The target is a TF-B3 domain-containing protein from Gossypium: MGGRGLVLVIQKTIFFSDINSTACRFSIPFSQVKTHDFLNEAEAKELDDKNPMQVWLLDPSMKGTSITLNKWVMGSSSLYVLTNTWNPIVKNNQLKKGDTVQLWSFRMNSLLCFALIKL

The starting binder is an antibody Fv, numbered sequentially along each chain: VH: EVQLVESGAEVKKPGSSVKVSCKASGYSFSSDLLHWVRQAPGQGLEWMGGIIPKLQIKYYAQKFQGRVTITADESTSTAYMELSSLRSEDTAVYYCAREYVDDEGDGPVWGQGTTVTVSS VL: QSALTQPASVSGSLGQSVTISCTGTSSDVGKSFGISWYQQHPGKAPNLMIYENSRFSGVSNRFSGSKSGNTASLTISGLQAEDEADYYCSSVNSSLKYVFGGGTKLTVL

This is the structural model for those sequences.
């Protein structure tokens, strides 16, 4: 059940597809991720097996919501994505293309949680 | 060894405030979620809120929004919970707890609890 | 928001097994993961025992957790006198807030 405490997963600039309501996802490209150590061994295996994982997110206004974490493999590249409930987060926090954000991970009740910080 | 040591018992009058401290040792205080849970006499556990000191992220249970303030002082590795406008139903034991699981599978650590009694 | 319902008390004899249930009142609590179990002896802080079916370091293998539908279960086999305590389940709801069950007092006969 282990894992680290607070871990910086990614700092990135919001891309247009992150705010496109049809796409409804926040991308975490492997080329930009700071560390994969926010996942424990079992969680990494679930994502490798293409099993979507329910996680929690504190948005920039400190409102908590459940969200879906998945791993996508696209040719030779991979990314994690936060999906399902992403569109309300964009709207409620006025996220725009060009905003710089940080995604941090932590644990609450042993569950994988994220905090999204708008810089 | 991880330790959380809370301040001593308090007796308060209705309408006043109480500030309980929680001093941490044995871990990186700034990087872990630390939260507060209370327990009224003969009752169950009730989550109040928490803080991640490094990011100054503060997150509160809706019931306590507006009455509770959680803060941290990184230089002394001490968290604080202040509850205002006290009522008799706020009589409880107040616990701080560290929410961190290391790679060896050790679970969260709790403080010893602080008894707060609200009486007229 | 969501509540976790536990029986107020259960009892069992030395050496027997008991099961303590924890039932969610909404689908958010009954999702596929996220139930923890705490043991609390009188006058002491709660002690986290189990997350889902995994025991924390130092927890006896007499304690096991399982879940079916919206109900999680803590099973204690080979009951010993020191198992007499209060037991709480906990979860995190869809708004990222802790939820505790009302607690179950275990009496060892």
């Amino acid at each position: 059940m282990g894992g680290r405490g607070l871990v910086l997963v990614i700092q990135k600039t919001i891309f247009f597809s992150d705010i496109n309501s049809t796409a409804c996802r926040f991308s975490i490209p492997f080329s930009q991720v700071k560390t994969h150590d926010f996942l424990n061994e079992a969680e990494a295996k679930e994502l490798d097996d293409k099993n979507p994982m329910q996680v929690w997110l504190l948005d920039p206004s400190m409102k908590g919501t459940s969200i879906t974490l998945n791993k996508w493999v696209m040719g030779s590249s991979s990314l994690y994505v936060l999906t399902n409930t992403w569109n309300p987060i964009v709207k409620n926090n006025q996220l725009k293309k060009g905003d710089t954000v940080q995604l941090w991970s932590f644990r609450m009740n042993s569950l994988l949680c994220f905090a999204l910080i708008k810089l | 060894e991880v330790q959380l040591v809370e301040s001593g018992a308090e007796v308060k009058k209705p309408g006043s405030s109480v500030k309980v401290s929680c001093k941490a040792s044995g871990y990186s205080f700034s990087s872990d979620l630390l939260h507060w849970v209370r327990q009224a006499p003969g009752q169950g556990l009730e989550w109040m809120g928490g803080i991640i000191p490094k990011l100054q992220i503060k997150y509160y249970a809706q019931k306590f929004q507006g009455r509770v303030t959680i803060t941290a002082d990184e230089s002394t590795s001490t968290a604080y919970m202040e509850l205002s406008s006290l009522r008799s139903e706020d009589t409880a034991v107040y616990y701080c707890a560290r929410e961190y699981v290391d790679d060896e599978g050790d679970g969260p650590v709790w403080g010893q609890g602080t008894t707060v009694t609200v009486s007229s | 928001q969501s509540a976790l319902t536990q029986p107020a008390s259960v009892s069992g004899s030395l050496g027997q097994s008991v099961t303590i249930s924890c039932t969610g009142t909404s689908s958010d609590v009954g999702k596929s993961f996220g139930i923890s179990w705490y043991q609390q002896h009188p006058g002491k802080a709660p002690n986290l025992m189990i997350y889902e079916n995994s025991r924390f370091s130092g927890v006896s293998n007499r304690f096991s957790g399982s879940k079916s539908g919206n109900t999680a279960s803590l099973t204690i086999s080979g009951l010993q006198a020191e198992d007499e305590a209060d037991y709480y389940c906990s979860s995190v709801n869809s708004s990222l807030k802790y939820v505790f069950g009302g607690g179950t007092k275990l009496t060892v006969l």

The site combines a largely hydrophobic strand surface of the target, including Trp56, Leu58, Phe106, Met108 and Leu111, with a polar loop at Asn109 and Ser110 and the N-terminal segment around Leu6. All structures and binding outcomes described here are computed, not measured. Each trial modifies the template, meaning the best design so far.

## Trial 1: Light-chain position 90

Relative to the template, light-chain p.Ser90Arg weakens the predicted association. Both side chains hydrogen-bond from CDR-L3 to target Asn109, but with arginine, light-chain Val92 and Tyr98 stop packing against that residue. The longer side chain may crowd its neighbours.

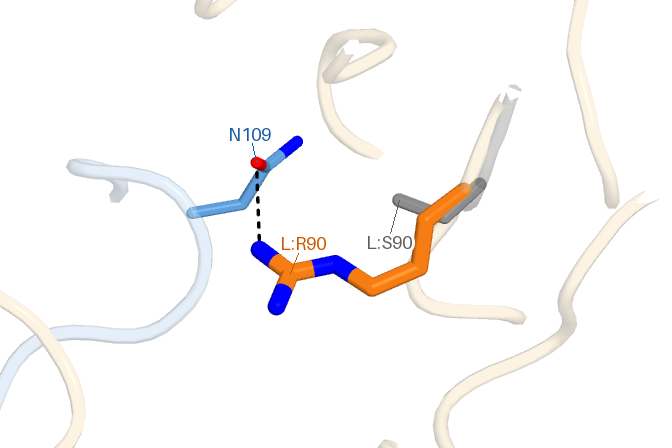
Light-chain p.Ser90Arg beside target Asn109, with the old binder overlaid on the new pose (old side chain gray, new orange, target blue). These views use one predicted model apiece and draw its polar contacts as dashes; only those that persist from model to model count as bonds in the text.

## Trial 2: Light-chain positions 31 and 98

The light-chain p.Lys31Tyr + p.Tyr98Val variant is a worse predicted binder than the template. Valine still meets target Met108 but loses the tyrosine's packing on target Asn109 and the hydrogen bond to its backbone. Position 31 gives up only a marginal contact with target Gln54, making position 98 the likelier, though unisolated, cause.

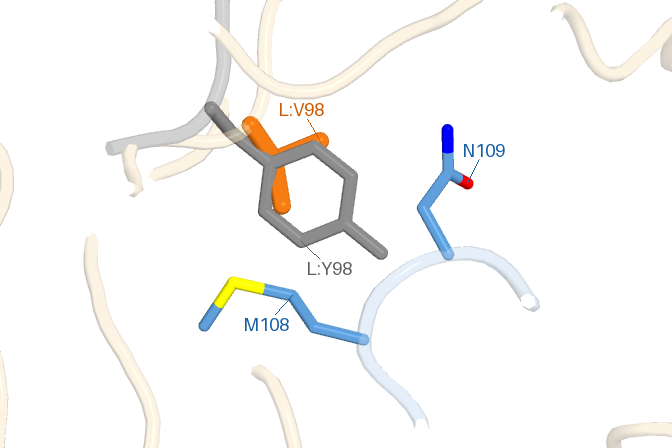
Light-chain p.Tyr98Val with target Met108 and Asn109.

## Trial 3: Heavy-chain position 32

Heavy-chain p.Asp32Met counts as a gain in predicted binding and enters the template. In CDR-H1, aspartate grazes target Gly5 and Leu6, and methionine only Gly5. Removing a charge beside these nonpolar residues may help, but the contacts do not explain the gain.

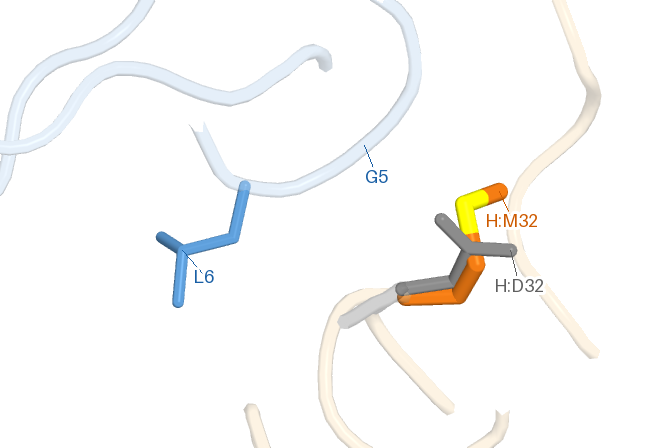
Heavy-chain p.Asp32Met with target Gly5 and Leu6.

## Trial 4: Light-chain position 33

The sequence containing light-chain p.Phe33Lys is predicted to bind about as tightly as the template, which is retained. Lysine lies against target Trp56 as phenylalanine does, suggesting that its aliphatic stem can substitute for the ring in CDR-L1.

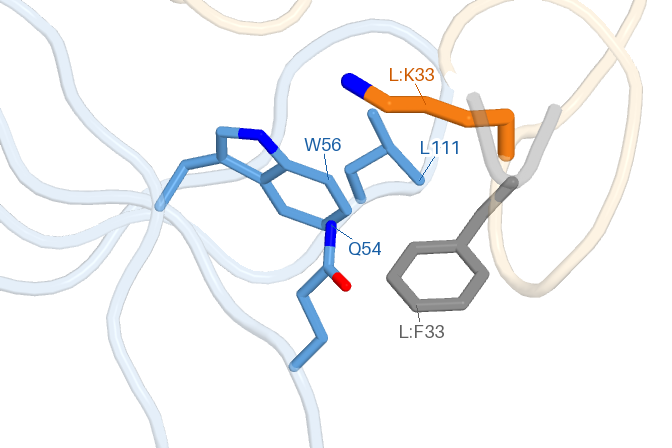
Light-chain p.Phe33Lys with target Gln54, Trp56 and Leu111.

## Trial 5: Light-chain positions 33, 91 and 98

Next to the template, the light-chain p.Phe33Trp + p.Ser91Thr + p.Tyr98Phe variant is expected to bind worse. Position 33 loses target Trp56, while position 91 stays marginal. Lacking the hydroxyl, Phe98 packs against target Asn109 without bonding to its backbone, and also loses target Met108. Either aromatic substitution could be responsible.

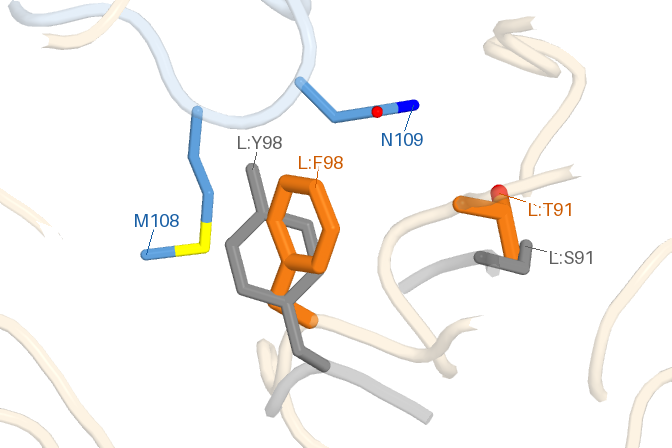
Light-chain p.Ser91Thr + p.Tyr98Phe with target Met108 and Asn109.

## Trial 6: Light-chain position 92

Grafting light-chain p.Val92Asp onto the template greatly loosens its modelled grip. Valine in CDR-L3 nestles against target Met108, Asn109 and Leu111, whereas the variant cannot be placed reliably on the target. The probable cost is burying a carboxylate in largely hydrophobic surroundings.

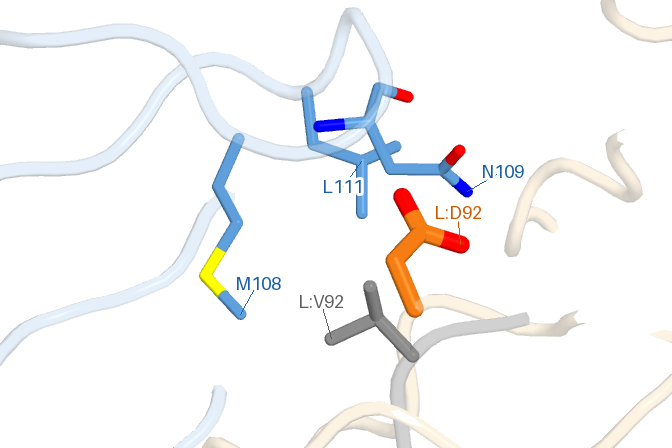
Light-chain p.Val92Asp overlaid on the template's pose, with target Met108, Asn109 and Leu111.

## Trial 7: Light-chain position 34

Light-chain p.Gly34Arg leaves the predicted association essentially unaltered and is not adopted. Arginine keeps the CDR-L1 backbone hydrogen bond to target Asn109, bonds to the backbone of target Ser110 and reaches target Leu111. Losses elsewhere may offset this, since light-chain Tyr51 no longer rests on target Asn109 and Ser110.

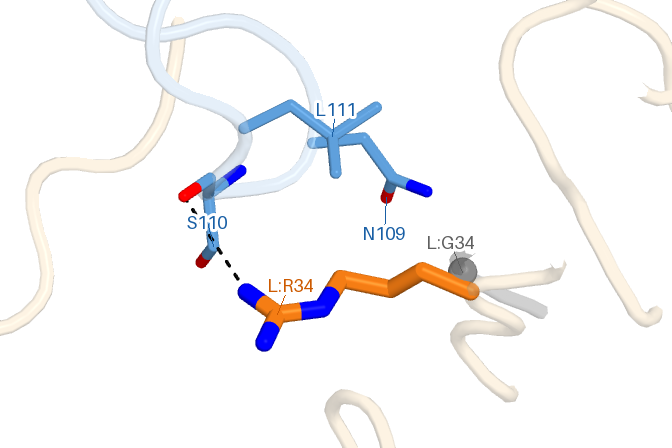
Light-chain p.Gly34Arg with target Asn109, Ser110 and Leu111.

## Trial 8: Heavy-chain positions 31, 54 and 100

The heavy-chain p.Ser31Tyr + p.Lys54Asp + p.Tyr100Ser variant is a far worse predicted binder. In the template, heavy-chain Ser31 pairs backbone to backbone with target Leu6, Lys54 packs against that leucine, and Tyr100 both packs against and hydrogen-bonds to target Ser110. With every heavy-chain CDR altered, no reliable complex emerges, and the loss cannot be assigned to one mutation.

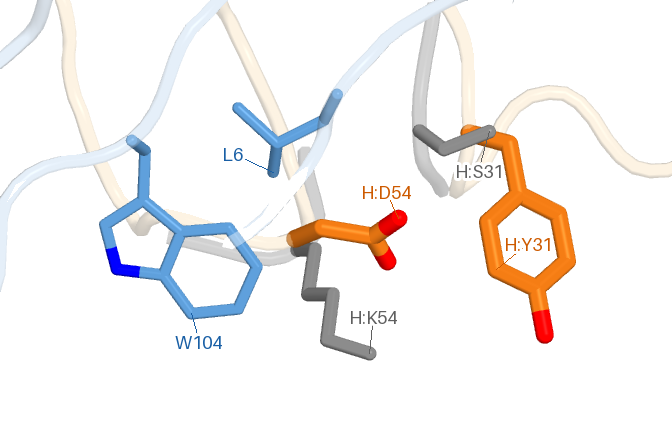
Heavy-chain p.Ser31Tyr + p.Lys54Asp overlaid on the template's pose, with target Leu6 and Trp104.

## Trial 9: Heavy-chain 103, light-chain 95 and 98

Heavy-chain p.Asp103Ser + light-chain p.Ser95Asp + p.Tyr98Met is a setback for predicted binding. Position 103 makes no lasting contact in either form, and position 95 loses only a glancing one with target Gly64. Light-chain Met98 packs against target Asn109 but loses the bond to its backbone and the contact with target Met108. This again implicates the tyrosine without isolating it.

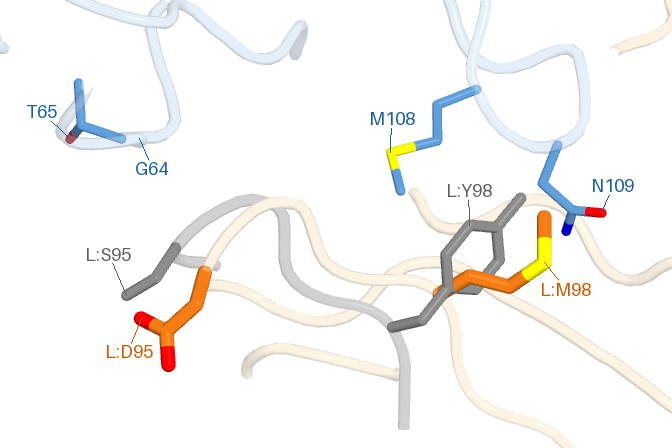
Light-chain p.Ser95Asp + p.Tyr98Met with target Gly64, Thr65, Met108 and Asn109.

## Trial 10: Heavy-chain 99, light-chain 94

The sequence containing heavy-chain p.Glu99Leu + light-chain p.Ser94Asn is predicted to bind more loosely. In CDR-H3, leucine forfeits glutamate's packing on target Met108 and its hydrogen bond to the target Asn109 backbone. Light-chain position 94 exchanges a backbone bond with target Ser66 for faint contacts. Heavy-chain Leu33 also loses target Met108, and these losses apparently outweigh new packing by heavy-chain Tyr100.

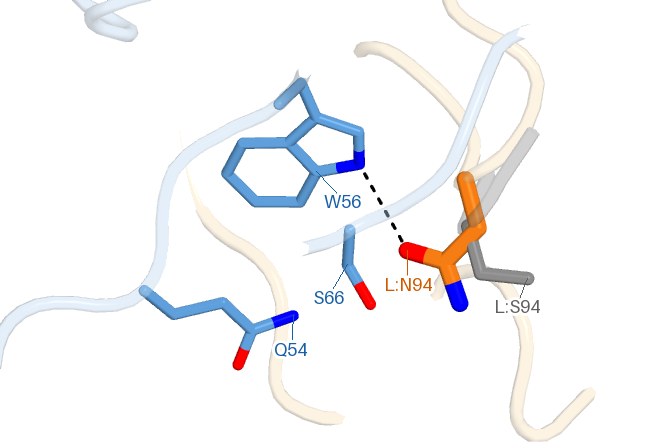
Light-chain p.Ser94Asn with target Gln54, Trp56 and Ser66.

## Trial 11: Light-chain position 95

Next to the template, the light-chain p.Ser95Thr variant is expected to bind about equally well, and it is not retained. Serine skims target Gly64, and threonine also brushes target Thr65, so the extra methyl group seems to find little to bury.

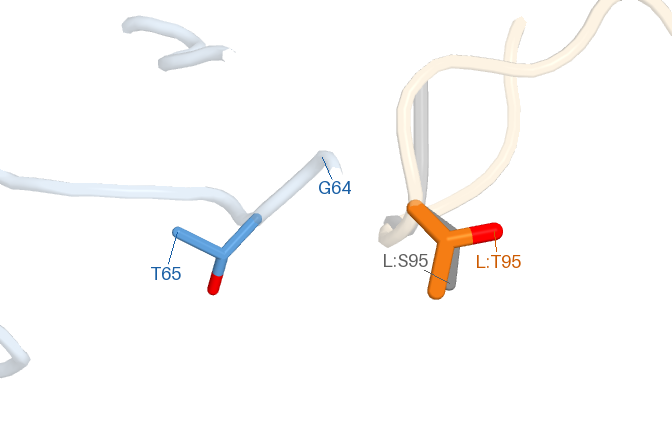
Light-chain p.Ser95Thr with target Gly64 and Thr65.

## Trial 12: Heavy-chain position 100

Introducing heavy-chain p.Tyr100Leu leaves the modelled grip much the same, and the template stands. Leucine loses the hydrogen bond to target Ser110 but packs against both it and target Asn109. New bonds to this loop from heavy-chain Asp102 and light-chain Tyr51 may compensate.

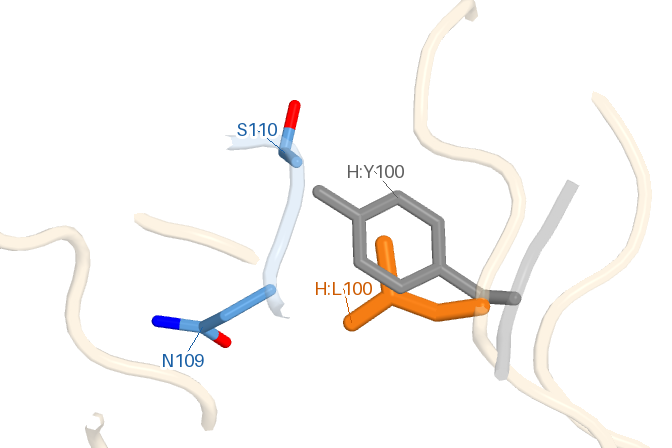
Heavy-chain p.Tyr100Leu with target Asn109 and Ser110.

## Trial 13: Heavy-chain 33 and 99, light-chain 94

Heavy-chain p.Leu33Met + p.Glu99Leu + light-chain p.Ser94Asn strengthens the predicted association, and all three mutations are carried forward. Only heavy-chain Met33 distinguishes this variant from trial 10, so it accounts for the reversal in this background. Heavy-chain Leu99 and light-chain Asn94 still make only faint contacts, but methionine spans target Phe106 and Met108, whereas leucine loses Met108 in trial 10. Its longer, flexible side chain plausibly accommodates the other changes.

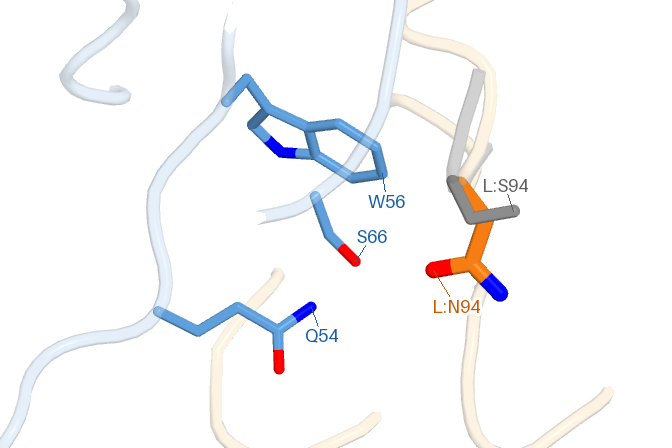
Light-chain p.Ser94Asn with target Gln54, Trp56 and Ser66.

## Trial 14: Light-chain positions 34 and 51

The light-chain p.Gly34Trp + p.Tyr51Asn variant is a better predicted binder and becomes the template. Tryptophan packs against target Leu111, which glycine scarcely reaches. At framework position 51, packing on target Ser110 gives way to hydrogen bonds with target Asn109 and Ser110, and heavy-chain Leu99 gains a backbone bond to that Asn109. The pair appears to match nonpolar bulk to the leucine and an amide to the polar loop, although their contributions cannot be separated. The gain comes despite heavy-chain Met33 losing target Met108.

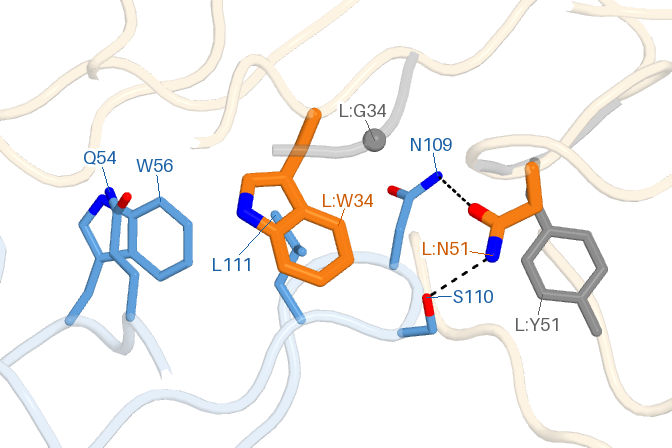
Light-chain p.Gly34Trp + p.Tyr51Asn with target Asn109, Ser110 and Leu111.

## Trial 15: Heavy-chain positions 31, 57 and 101

Heavy-chain p.Ser31Asn + p.Ile57Leu + p.Val101Leu is roughly neutral for predicted binding and is not adopted. Positions 31 and 101 keep their bonds to target Leu6 and Asn109, respectively, perhaps because these involve only backbone atoms. In CDR-H2, Leu57 retains target Met62 and adds target Leu58, without evident net benefit.

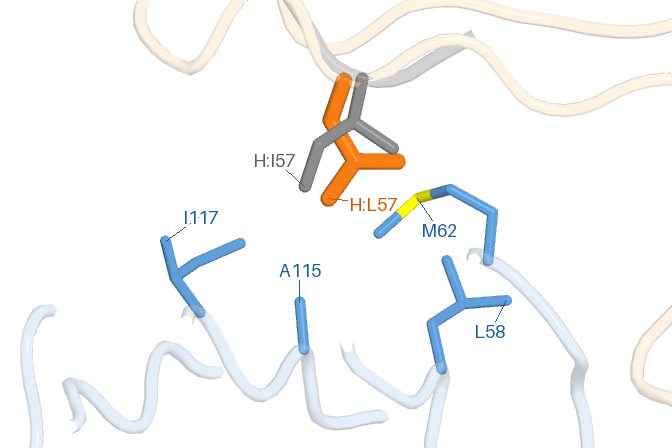
Heavy-chain p.Ile57Leu with target Leu58, Met62, Ala115 and Ile117.

## Trial 16: Heavy-chain 31, light-chain 34 and 51

The sequence containing heavy-chain p.Ser31Asn + light-chain p.Trp34Arg + p.Asn51Tyr is predicted to bind with similar tightness, leaving the template unchanged. Position 31 again keeps its bond to target Leu6. Arginine preserves packing on target Leu111 and bonds to the target Gln54 backbone, while tyrosine trades the loop hydrogen bonds for packing on target Ser110. A new bond from light-chain Glu52 to that serine may help balance the exchange.

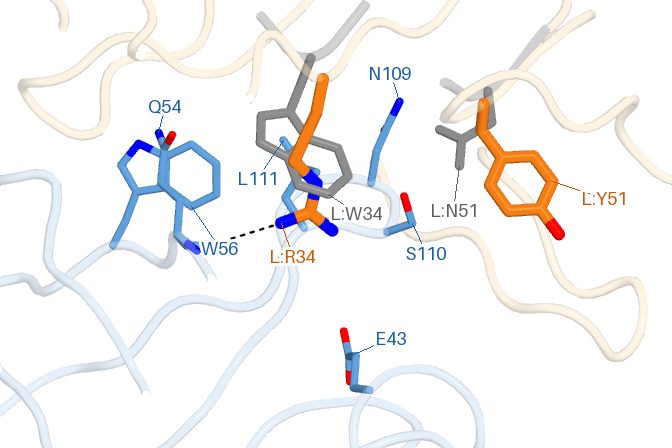
Light-chain p.Trp34Arg + p.Asn51Tyr with target Gln54, Asn109, Ser110 and Leu111.

## What the predictions favor

The best design is that of trial 14, predicted to bind far better than the start: VH: EVQLVESGAEVKKPGSSVKVSCKASGYSFSSMMLHWVRQAPGQGLEWMGGIIPKLQIKYYAQKFQGRVTITADESTSTAYMELSSLRSEDTAVYYCARLYVDDEGDGPVWGQGTTVTVSS VL: QSALTQPASVSGSLGQSVTISCTGTSSDVGKSFWISWYQQHPGKAPNLMINENSRFSGVSNRFSGSKSGNTASLTISGLQAEDEADYYCSSVNNSLKYVFGGGTKLTVL

It carries heavy-chain p.Asp32Met + p.Leu33Met + p.Glu99Leu and light-chain p.Gly34Trp + p.Tyr51Asn + p.Ser94Asn.

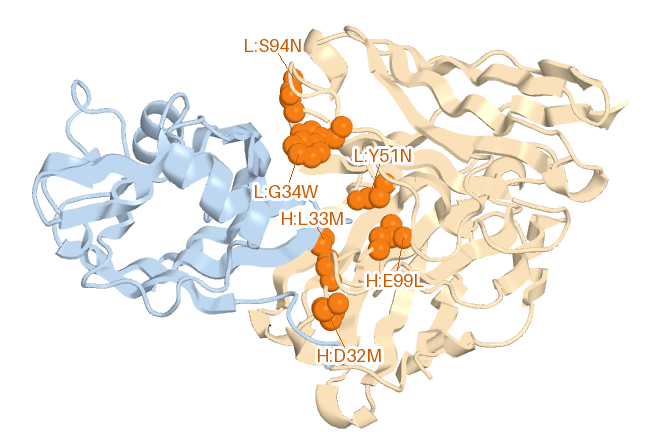
The final complex, with the target pale blue, the binder pale orange and side chains differing from the start as orange spheres.

The predictions favor hydrogen bonds to target Asn109 and Ser110, surrounded by hydrophobic packing. Light-chain Tyr38, Asn51 and Tyr98 supply polar side chains, joined by the backbones of heavy-chain Leu99 and Val101. Nonpolar light-chain Val92 and Leu96 cover target Trp56 and Met108, while a large residue at light-chain position 34 reaches target Leu111. Heavy-chain Met33, Ile52 and Leu55 cover the patch formed by target Leu6, Trp104 and Phe106, and methionine is preferred to aspartate at heavy-chain position 32.

Light-chain positions 33 and 95 and heavy-chain position 100 tolerate the single substitutions tried. The predictions disfavor aspartate at light-chain position 92 and arginine at light-chain position 90. On the evidence of combined mutations only, they also argue against replacing light-chain Tyr98 or changing the chemistry of heavy-chain Ser31, Lys54 and Tyr100 together.